The target is a restriction endonuclease type IV Mrr domain-containing protein from unclassified Candidatus Bathyarchaeota.

Target sequence, possibly a single domain: MVQQIKIVINSTLSRIRGNLVKLKRFKVQRLKTPLIDLAIKYFKRKGYKVERDVVLQGSSGLRYKFDLKLKKDNDERLVLVKDWKRTVGVNVAIKLDVSAADVGIYNPIIVSEKFGEHIISYAKRRGITLITRSEILRKLR

Starting nanobody, numbered sequentially along the chain: DVQLVESGGGLVQPGGSLRLSCAASESNIGSYHWAWYRQGPGEQRELVAVILNDGTIQYADSVKGRFTISRDNAKNMVYLLMSNLRPEDTAVYYCNRVGGRPWGQGTQVTVSS

Here is the predicted structure of the unmutated complex.
Amino acid sequence: MVQQIKIVINSTLSRIRGNLVKLKRFKVQRLKTPLIDLAIKYFKRKGYKVERDVVLQGSSGLRYKFDLKLKKDNDERLVLVKDWKRTVGVNVAIKLDVSAADVGIYNPIIVSEKFGEHIISYAKRRGITLITRSEILRKLR
Amino acid sequence: DVQLVESGGGLVQPGGSLRLSCAASESNIGSYHWAWYRQGPGEQRELVAVILNDGTIQYADSVKGRFTISRDNAKNMVYLLMSNLRPEDTAVYYCNRVGGRPWGQGTQVTVSS
């Protein structure tokens, strides 16, 4: 069950309450669904078993943390979820490329809001899948 | 299976330089990512530098600006040029392709104060 819930809190009282309603209306804010929760739902719908917060040891002996590990039949994928408003840069993909290769699980995935042109070009060359929040939302409806 | 021979280590004073070499038995090293790792006394192995098959290079923050990774595909050699060495660089240095096994014996670098 997803912990993060969009909550719009609205409380209303009568005439002093009219002013309180205005204040509480401004306190009410729409919570976006965390991108990690959308990603989990998306991958489960595609038939994957999903593990969160996975730590794997590479052949180097180094330990790496991944946001999700996906499993479906003989297909395993590693996922980083960057729930950032800012554009994701190429350094994120390079680090993932190296860590996934060290672990021996290929073709990893990055989920985020927006990707820069350099990371898009890099990911295409390296077999890294980039998925946006809007793509996930479109596919989930 | 790949055989790896690291060499070029030694005893050096702080501020000194060393060039490590890695001879790989396989003939197509340019197809892989190659890395130098190091392991200090009682420590876990850490990544020092990586050169990807497309030539992209990354360094650990602790060595950036002081170390240079390179390779010679024709000679099947990977190198690590170390400059401005510090006592904390003391370790056994290993090379391997990323994800590779087995490991070589490594080459000892000792920076004595």

All structures, and all judgments of whether a mutation strengthens, weakens or preserves binding, are computed rather than measured.

## Trial 1: positions 54 and 99

The computed verdict on p.Asp54Glu with p.Gly99Ser is that the pair is detrimental. In the template, which is the best design so far, binder Asp54 in CDR2 forms a salt bridge with target Arg125, and Gly99 in CDR3 grazes target Ser59, Ala101 and Asp102. The variant has no reliable placement on the target. Glutamate keeps the charge but extends it, and serine adds a side chain where there was none, so either could disturb the fit.

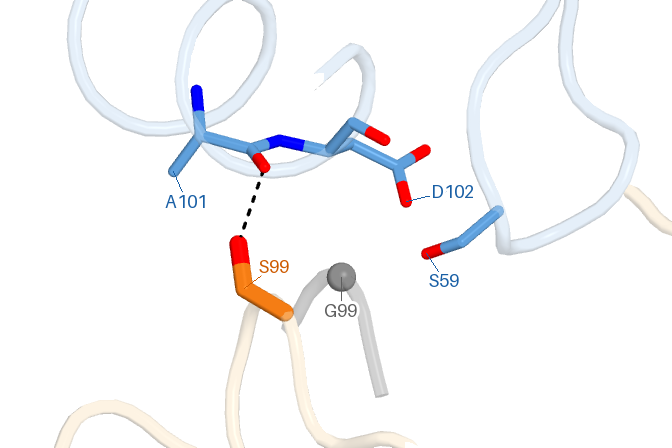
The p.Gly99Ser site is shown with target Ser59, Ala101 and Asp102, with the old residue gray, the new one orange and the target blue. The close-ups each come from a single predicted structure, whose polar contacts are dashed; the discussion ignores those that don't recur across predictions.

## Trial 2: positions 50 and 100

On this prediction, p.Val50Tyr with p.Gly100Tyr would make binding weaker. Binder Val50 in CDR2 makes a hydrophobic contact with target Val98, while Gly100 in CDR3 only brushes target Ser59. With both tyrosines present, the binding mode is uncertain. Crowding by one or both rings is plausible, but their effects cannot be separated.

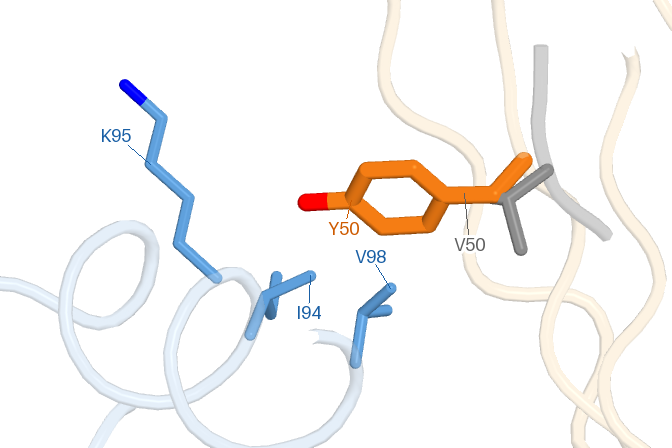
The p.Val50Tyr site is shown with target Ile94, Lys95 and Val98.

## Trial 3: position 58

The modelled interface with p.Gln58Asn is likely about as good as that of the template. Binder Gln58 in CDR2 rests against Ile94 on a target helix, and asparagine does the same. This contact apparently tolerates an amide side chain that is one methylene shorter. The template stays unchanged.

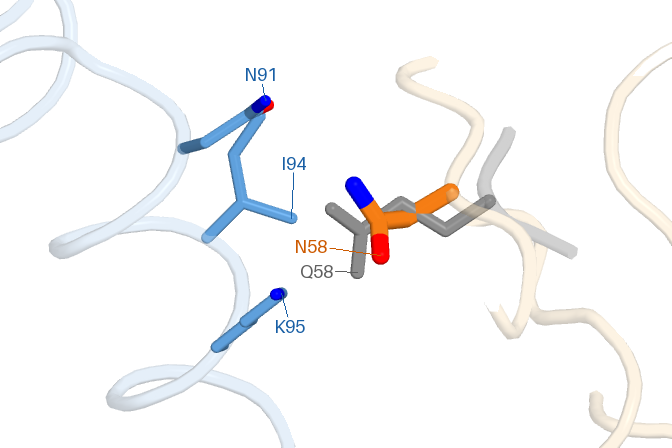
The p.Gln58Asn site is shown with target Asn91, Ile94 and Lys95.

## Trial 4: position 98

With p.Val98Arg, the binder is predicted to hold the target less firmly. Binder Val98 in CDR3 sits against the helical target residues Ala101 and Asp102, whereas the arginine variant yields no dependable complex. Although arginine could in principle pair with Asp102, its long, charged side chain may be a poor fit for a site occupied by a compact hydrophobic group.

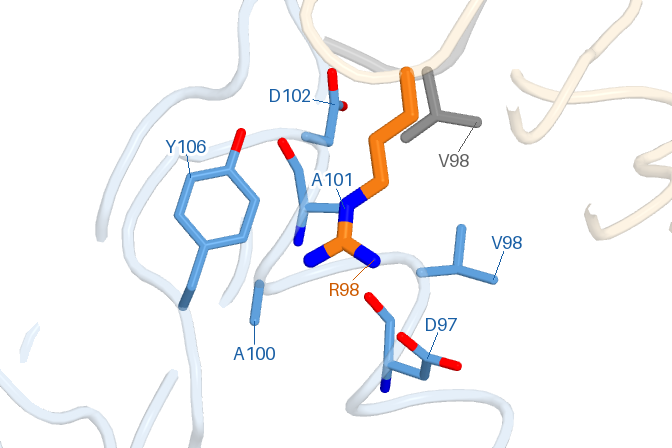
The p.Val98Arg variant is overlaid on the template's pose, near target Asp97, Val98, Ala101 and Asp102.

## Trial 5: position 53

The p.Asn53Ser variant is expected to bind the target better. Binder Asn53 in CDR2 hydrogen-bonds to target Arg126, and the smaller serine makes only marginal contact with it. Elsewhere, binder Arg45 gains a hydrogen bond to the backbone of target Ser60. The local contacts do not explain the improvement, though a smaller residue may let the binder settle a little differently. This variant becomes the template.

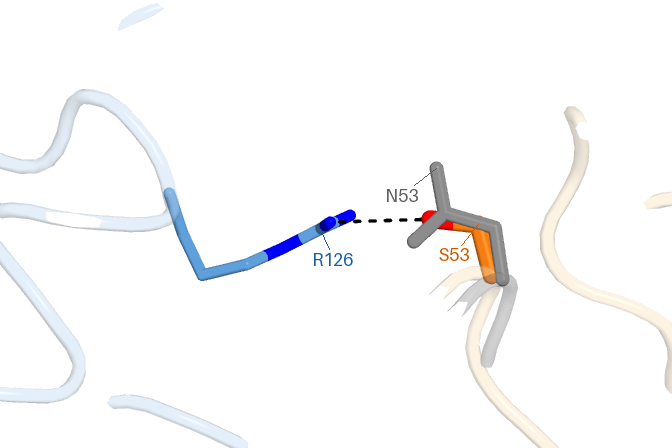
The p.Asn53Ser site is shown with target Arg126.

## Trial 6: positions 52 and 58

Together, p.Leu52Gln and p.Gln58Ile are predicted to reduce affinity. Both lie in CDR2, where binder Leu52 leans on target Tyr122 and Gln58 on target Ile94 and Lys95. The variant cannot be positioned with confidence. Glutamine puts a polar group at a hydrophobic contact, and isoleucine replaces a flexible amide with a branched hydrocarbon. Either could be responsible, and Ser53 remains the only mutation carried forward.

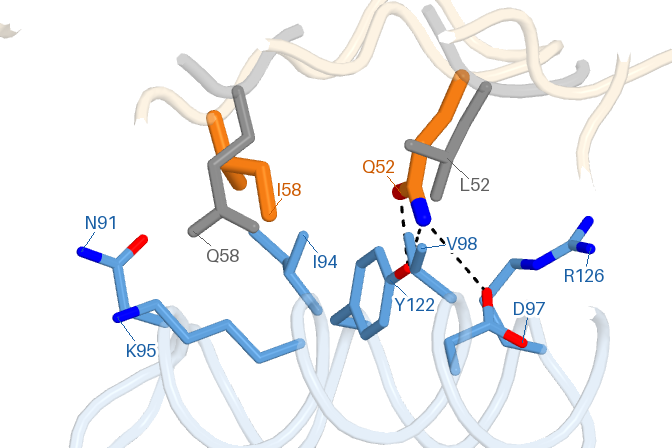
The p.Leu52Gln and p.Gln58Ile sites are shown with target residues including Ile94, Lys95 and Tyr122.

## Trial 7: position 101

The computed verdict on p.Arg101Leu is that it is strongly detrimental. Binder Arg101 in CDR3 only skims Ser59 in a target loop, yet the leucine variant has no well-defined position on the target. So slight a contact does not account for so large a loss. Arginine's charge or its influence on the shape of CDR3 may matter.

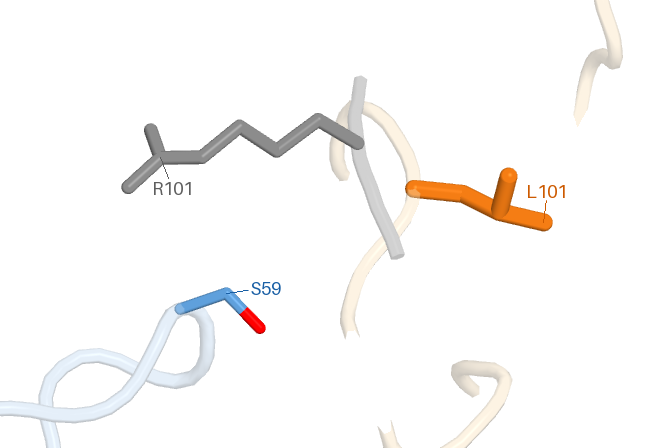
The p.Arg101Leu site is shown with target Ser59.

## Trial 8: position 33

On this prediction, p.His33Asp would make binding much stronger. Binder His33 in CDR1 hydrogen-bonds to target Arg126, and aspartate turns that contact into a salt bridge. With Asp54 already facing Arg125, each of these adjacent target arginines now has an acidic partner, which probably explains much of the gain.

Other contacts shift as well. Binder Leu52 now lies against target Arg126, Thr56 meets target Tyr122, and framework Trp103 hydrogen-bonds to target Ser59. The bond from binder Arg45 to target Ser60 disappears, so it is evidently dispensable here. The template now carries Asp33 and Ser53.

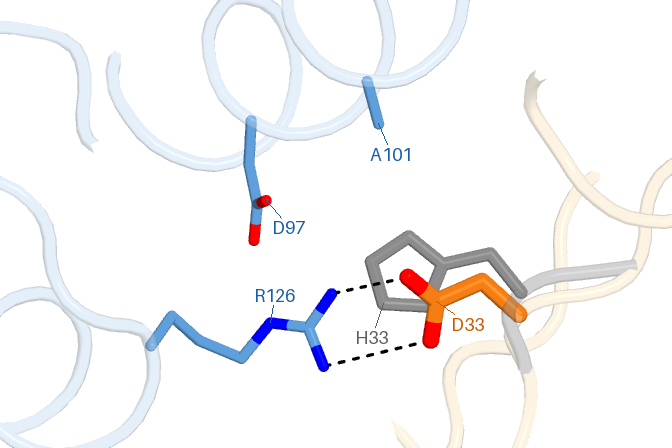
The p.His33Asp site is shown with target Asp97, Ala101 and Arg126.

## Trial 9: positions 54 and 98

The modelled interface with p.Asp54Glu and p.Val98Arg is likely far worse than that of the template. Binder Asp54 pairs with target Arg125, and binder Val98 nestles against target Val98, Ala101 and Asp102. No trustworthy arrangement emerges after both are replaced. Arginine at position 98 is unfavorable by itself in trial 4, so it may well contribute here, while the effect of glutamate remains unresolved.

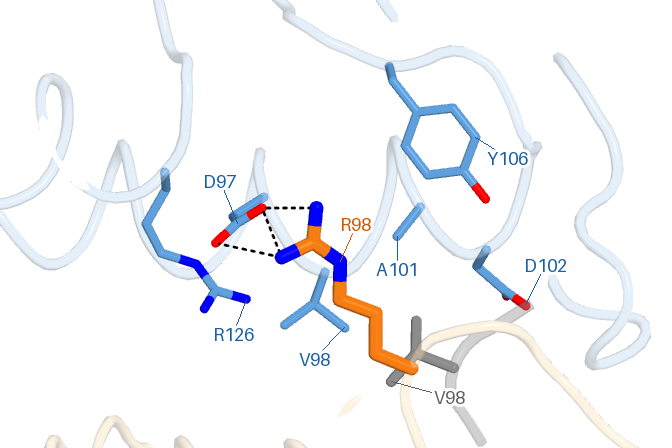
The p.Val98Arg site is shown with target residues including Val98, Ala101 and Asp102.

## Trial 10: positions 54 and 99

With p.Asp54Pro and p.Gly99Asp, the binder is predicted to hold the target far less firmly. The template's salt bridge from Asp54 to target Arg125 and the light contacts of Gly99 give way to an uncertain binding mode. Proline removes the charge and constrains the CDR2 backbone. Aspartate at position 99 adds bulk and a negative charge near target Asp102. Both are plausible liabilities.

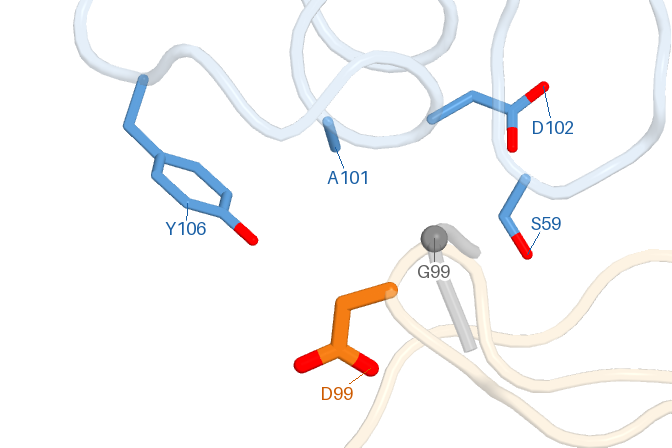
The p.Gly99Asp site is overlaid on the template's pose, near target Ser59, Ala101, Asp102 and Tyr106.

## Trial 11: position 101

The p.Arg101Tyr variant is expected to bind the target much worse. In this template, binder Arg101 lies against target Ser59, and tyrosine leaves the complex without a reliable geometry. An aliphatic and an aromatic replacement thus both fare badly. This suggests a need for arginine's charge or flexible reach, although no charged partner on the target is evident.

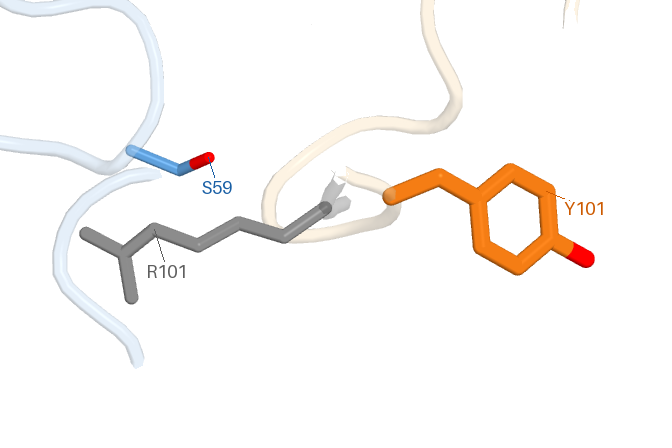
The p.Arg101Tyr variant is overlaid on the template's pose, near target Ser59.

## Trial 12: position 98

In the complex, p.Val98Ile is predicted to reduce affinity sharply. Binder Val98 contacts target Val98, Ala101 and Asp102, but the variant docks differently, with Ile98 against target Asp97 and its backbone hydrogen-bonded to target Arg126. Isoleucine preserves the hydrophobic, branched character and adds just one carbon. In this template, that small addition appears enough to favor another, poorer arrangement.

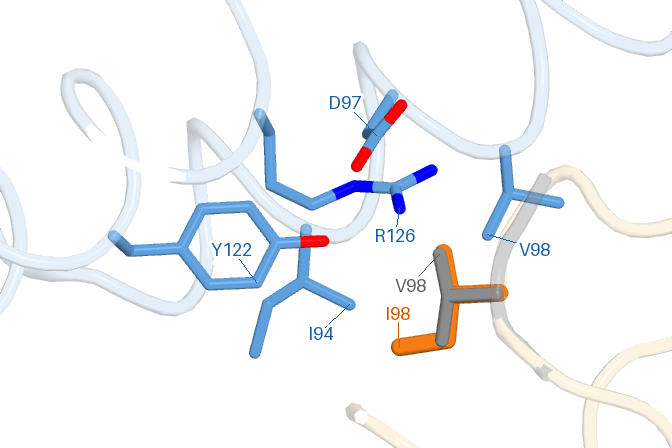
The p.Val98Ile site is shown with the template overlaid on the new pose, near target residues including Asp97 and Arg126.

## Trial 13: positions 54 and 99

The computed verdict on p.Asp54Glu with p.Gly99Ala is that the pair is strongly detrimental. The binder adopts a different orientation, in which Glu54 has no stable partner in place of the salt bridge to target Arg125. Ala99 meets target Asp97 and Val98, whereas glycine lies lightly against Ser59, Ala101 and Asp102. Every substitution of binder Gly99 so far accompanies one of Asp54, so the losses cannot be assigned to either position.

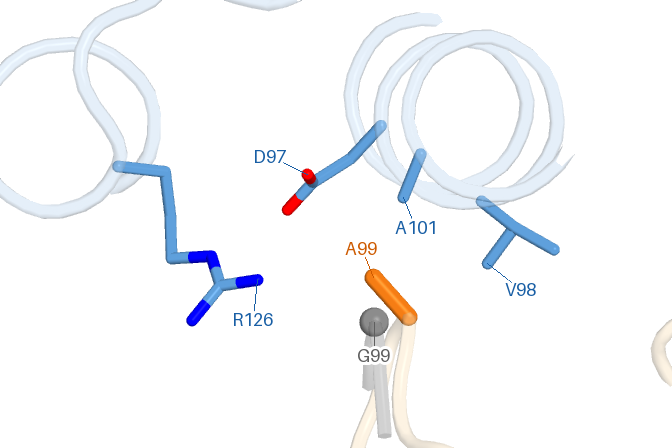
The p.Gly99Ala site is shown with the template overlaid on the new pose, near target Asp97, Val98, Ala101 and Arg126.

## Trial 14: position 56

On this prediction, p.Thr56Ser would make binding weaker. Binder Thr56 in CDR2 fits against target Ile94 and Tyr122, while serine makes only glancing contact with Tyr122 and Arg125. The hydrogen bond from binder Trp103 to target Ser59 is also lost. Since serine keeps the hydroxyl, threonine's methyl group probably supplies useful packing against these two hydrophobic side chains.

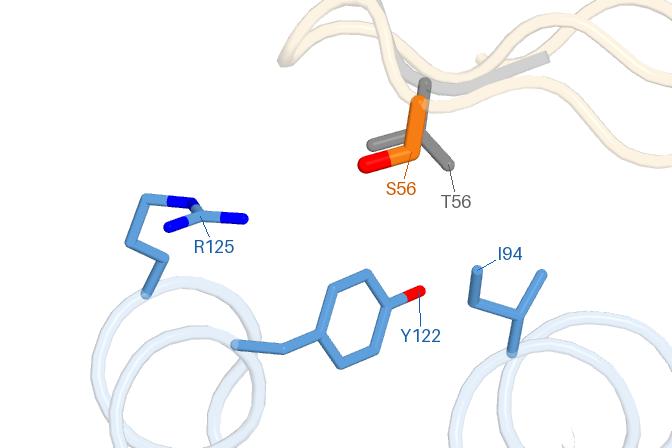
The p.Thr56Ser site is shown with target Ile94, Tyr122 and Arg125.

## Trial 15: position 58

The modelled interface with p.Gln58Thr is likely far worse than that of the template. Binder Gln58 rests on target Ile94 and Lys95, whereas threonine hydrogen-bonds to target Asn91 in an altered binding mode. Shortening alone is an unlikely explanation, because asparagine is tolerated in trial 3. Branching close to the backbone or loss of the amide may be the cause, an inference also compatible with isoleucine in trial 6.

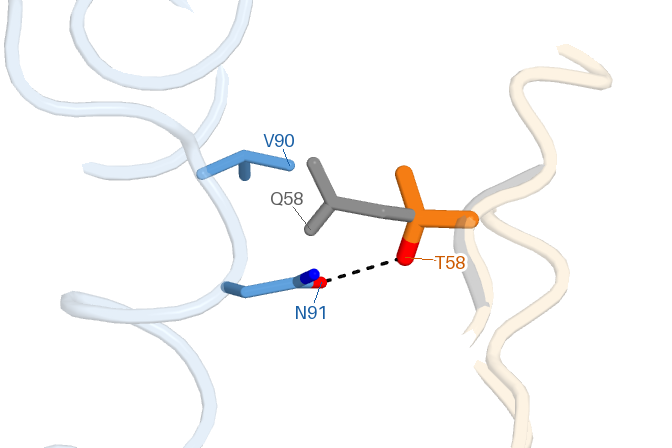
The p.Gln58Thr site is shown with the template overlaid on the new pose, near target Val90 and Asn91.

## Trial 16: positions 33 and 54

With p.Asp33Gly and p.Asp54Phe, the binder is predicted to hold the target far less firmly. These mutations remove the acidic partners of target Arg126 and Arg125, respectively, and no convincing complex results. Neither glycine nor phenylalanine can form a salt bridge. The outcome supports the importance of the two charge pairs together, without showing what each contributes.

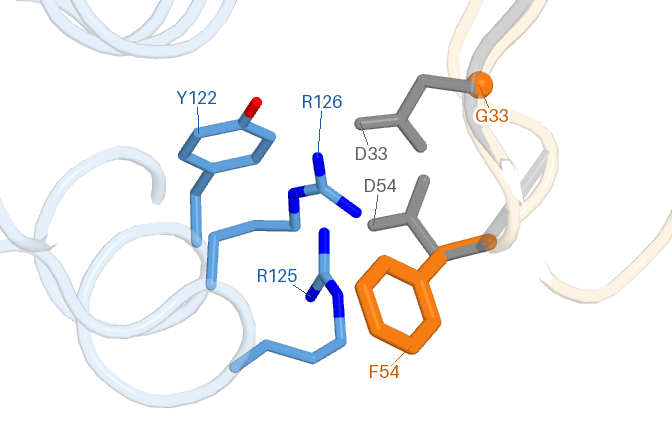
The variant with p.Asp33Gly and p.Asp54Phe is overlaid on the template's pose, near target Tyr122, Arg125 and Arg126.

## Trial 17: positions 58 and 98

The variant combining p.Gln58Asn and p.Val98Ile is expected to bind the target better. Binder Asn58 keeps the contact with target Ile94 but gives up the one with Lys95. Binder Ile98 lies against target Val98, Ala101 and Asp102, just as valine does, and may fill that site more completely.

The single mutations do not anticipate this result: Asn58 is neutral in the starting design, and Ile98 alone is strongly unfavorable in this same template. The shorter residue at position 58 may allow the binder to accommodate the larger one at 98, although the contacts do not establish a mechanism. Both mutations are carried forward.

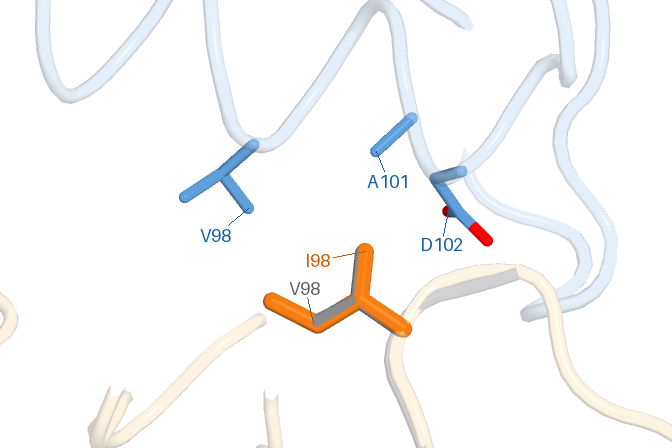
The p.Val98Ile site is shown with target Val98, Ala101 and Asp102.

## Final design and target preferences

The best design carries p.His33Asp, p.Asn53Ser, p.Gln58Asn and p.Val98Ile. It is predicted to bind far better than the starting nanobody, with a confidently modelled interface.

Final sequence: DVQLVESGGGLVQPGGSLRLSCAASESNIGSYDWAWYRQGPGEQRELVAVILSDGTINYADSVKGRFTISRDNAKNMVYLLMSNLRPEDTAVYYCNRIGGRPWGQGTQVTVSS

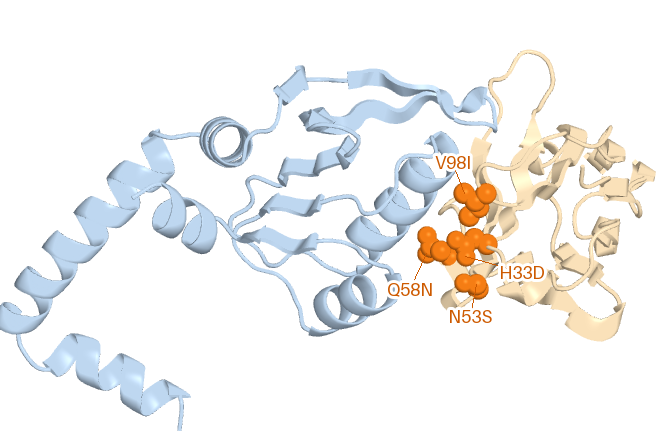
The final complex is shown with the target pale blue, the binder pale orange and the side chains that differ from the start as orange spheres.

The predictions favor acidic partners for the target's two helical arginines: binder Asp33 for Arg126 and Asp54 for Arg125. The evidence is most direct for Asp33, since Asp54 is only ever changed alongside another residue. Target Arg126 also receives packing from binder Leu52 and, in the final model, a hydrogen bond from the small, polar Ser53.

On the target's helical surface, the models favor modest side chains that fit closely. These are binder Val50 against target Val98, Thr56 with its methyl group against Ile94 and Tyr122, and an unbranched amide at position 58 against Ile94. Binder position 98 suits a compact hydrophobic residue facing target Val98, Ala101 and Asp102, with isoleucine favored only in the company of Asn58.

At the target's Ser59 and Ser60 loop, the favored design keeps binder Arg101 and framework Tyr37 for packing, with hydrogen bonds to Ser59 from Trp103 and the Gly100 backbone.

The predictions argue against arginine at binder position 98, leucine or tyrosine at 101, serine at 56 and threonine at 58. On the weaker evidence of paired mutations, they also discourage replacing Asp54, making position 52 polar, or enlarging Val50, Gly99 or Gly100.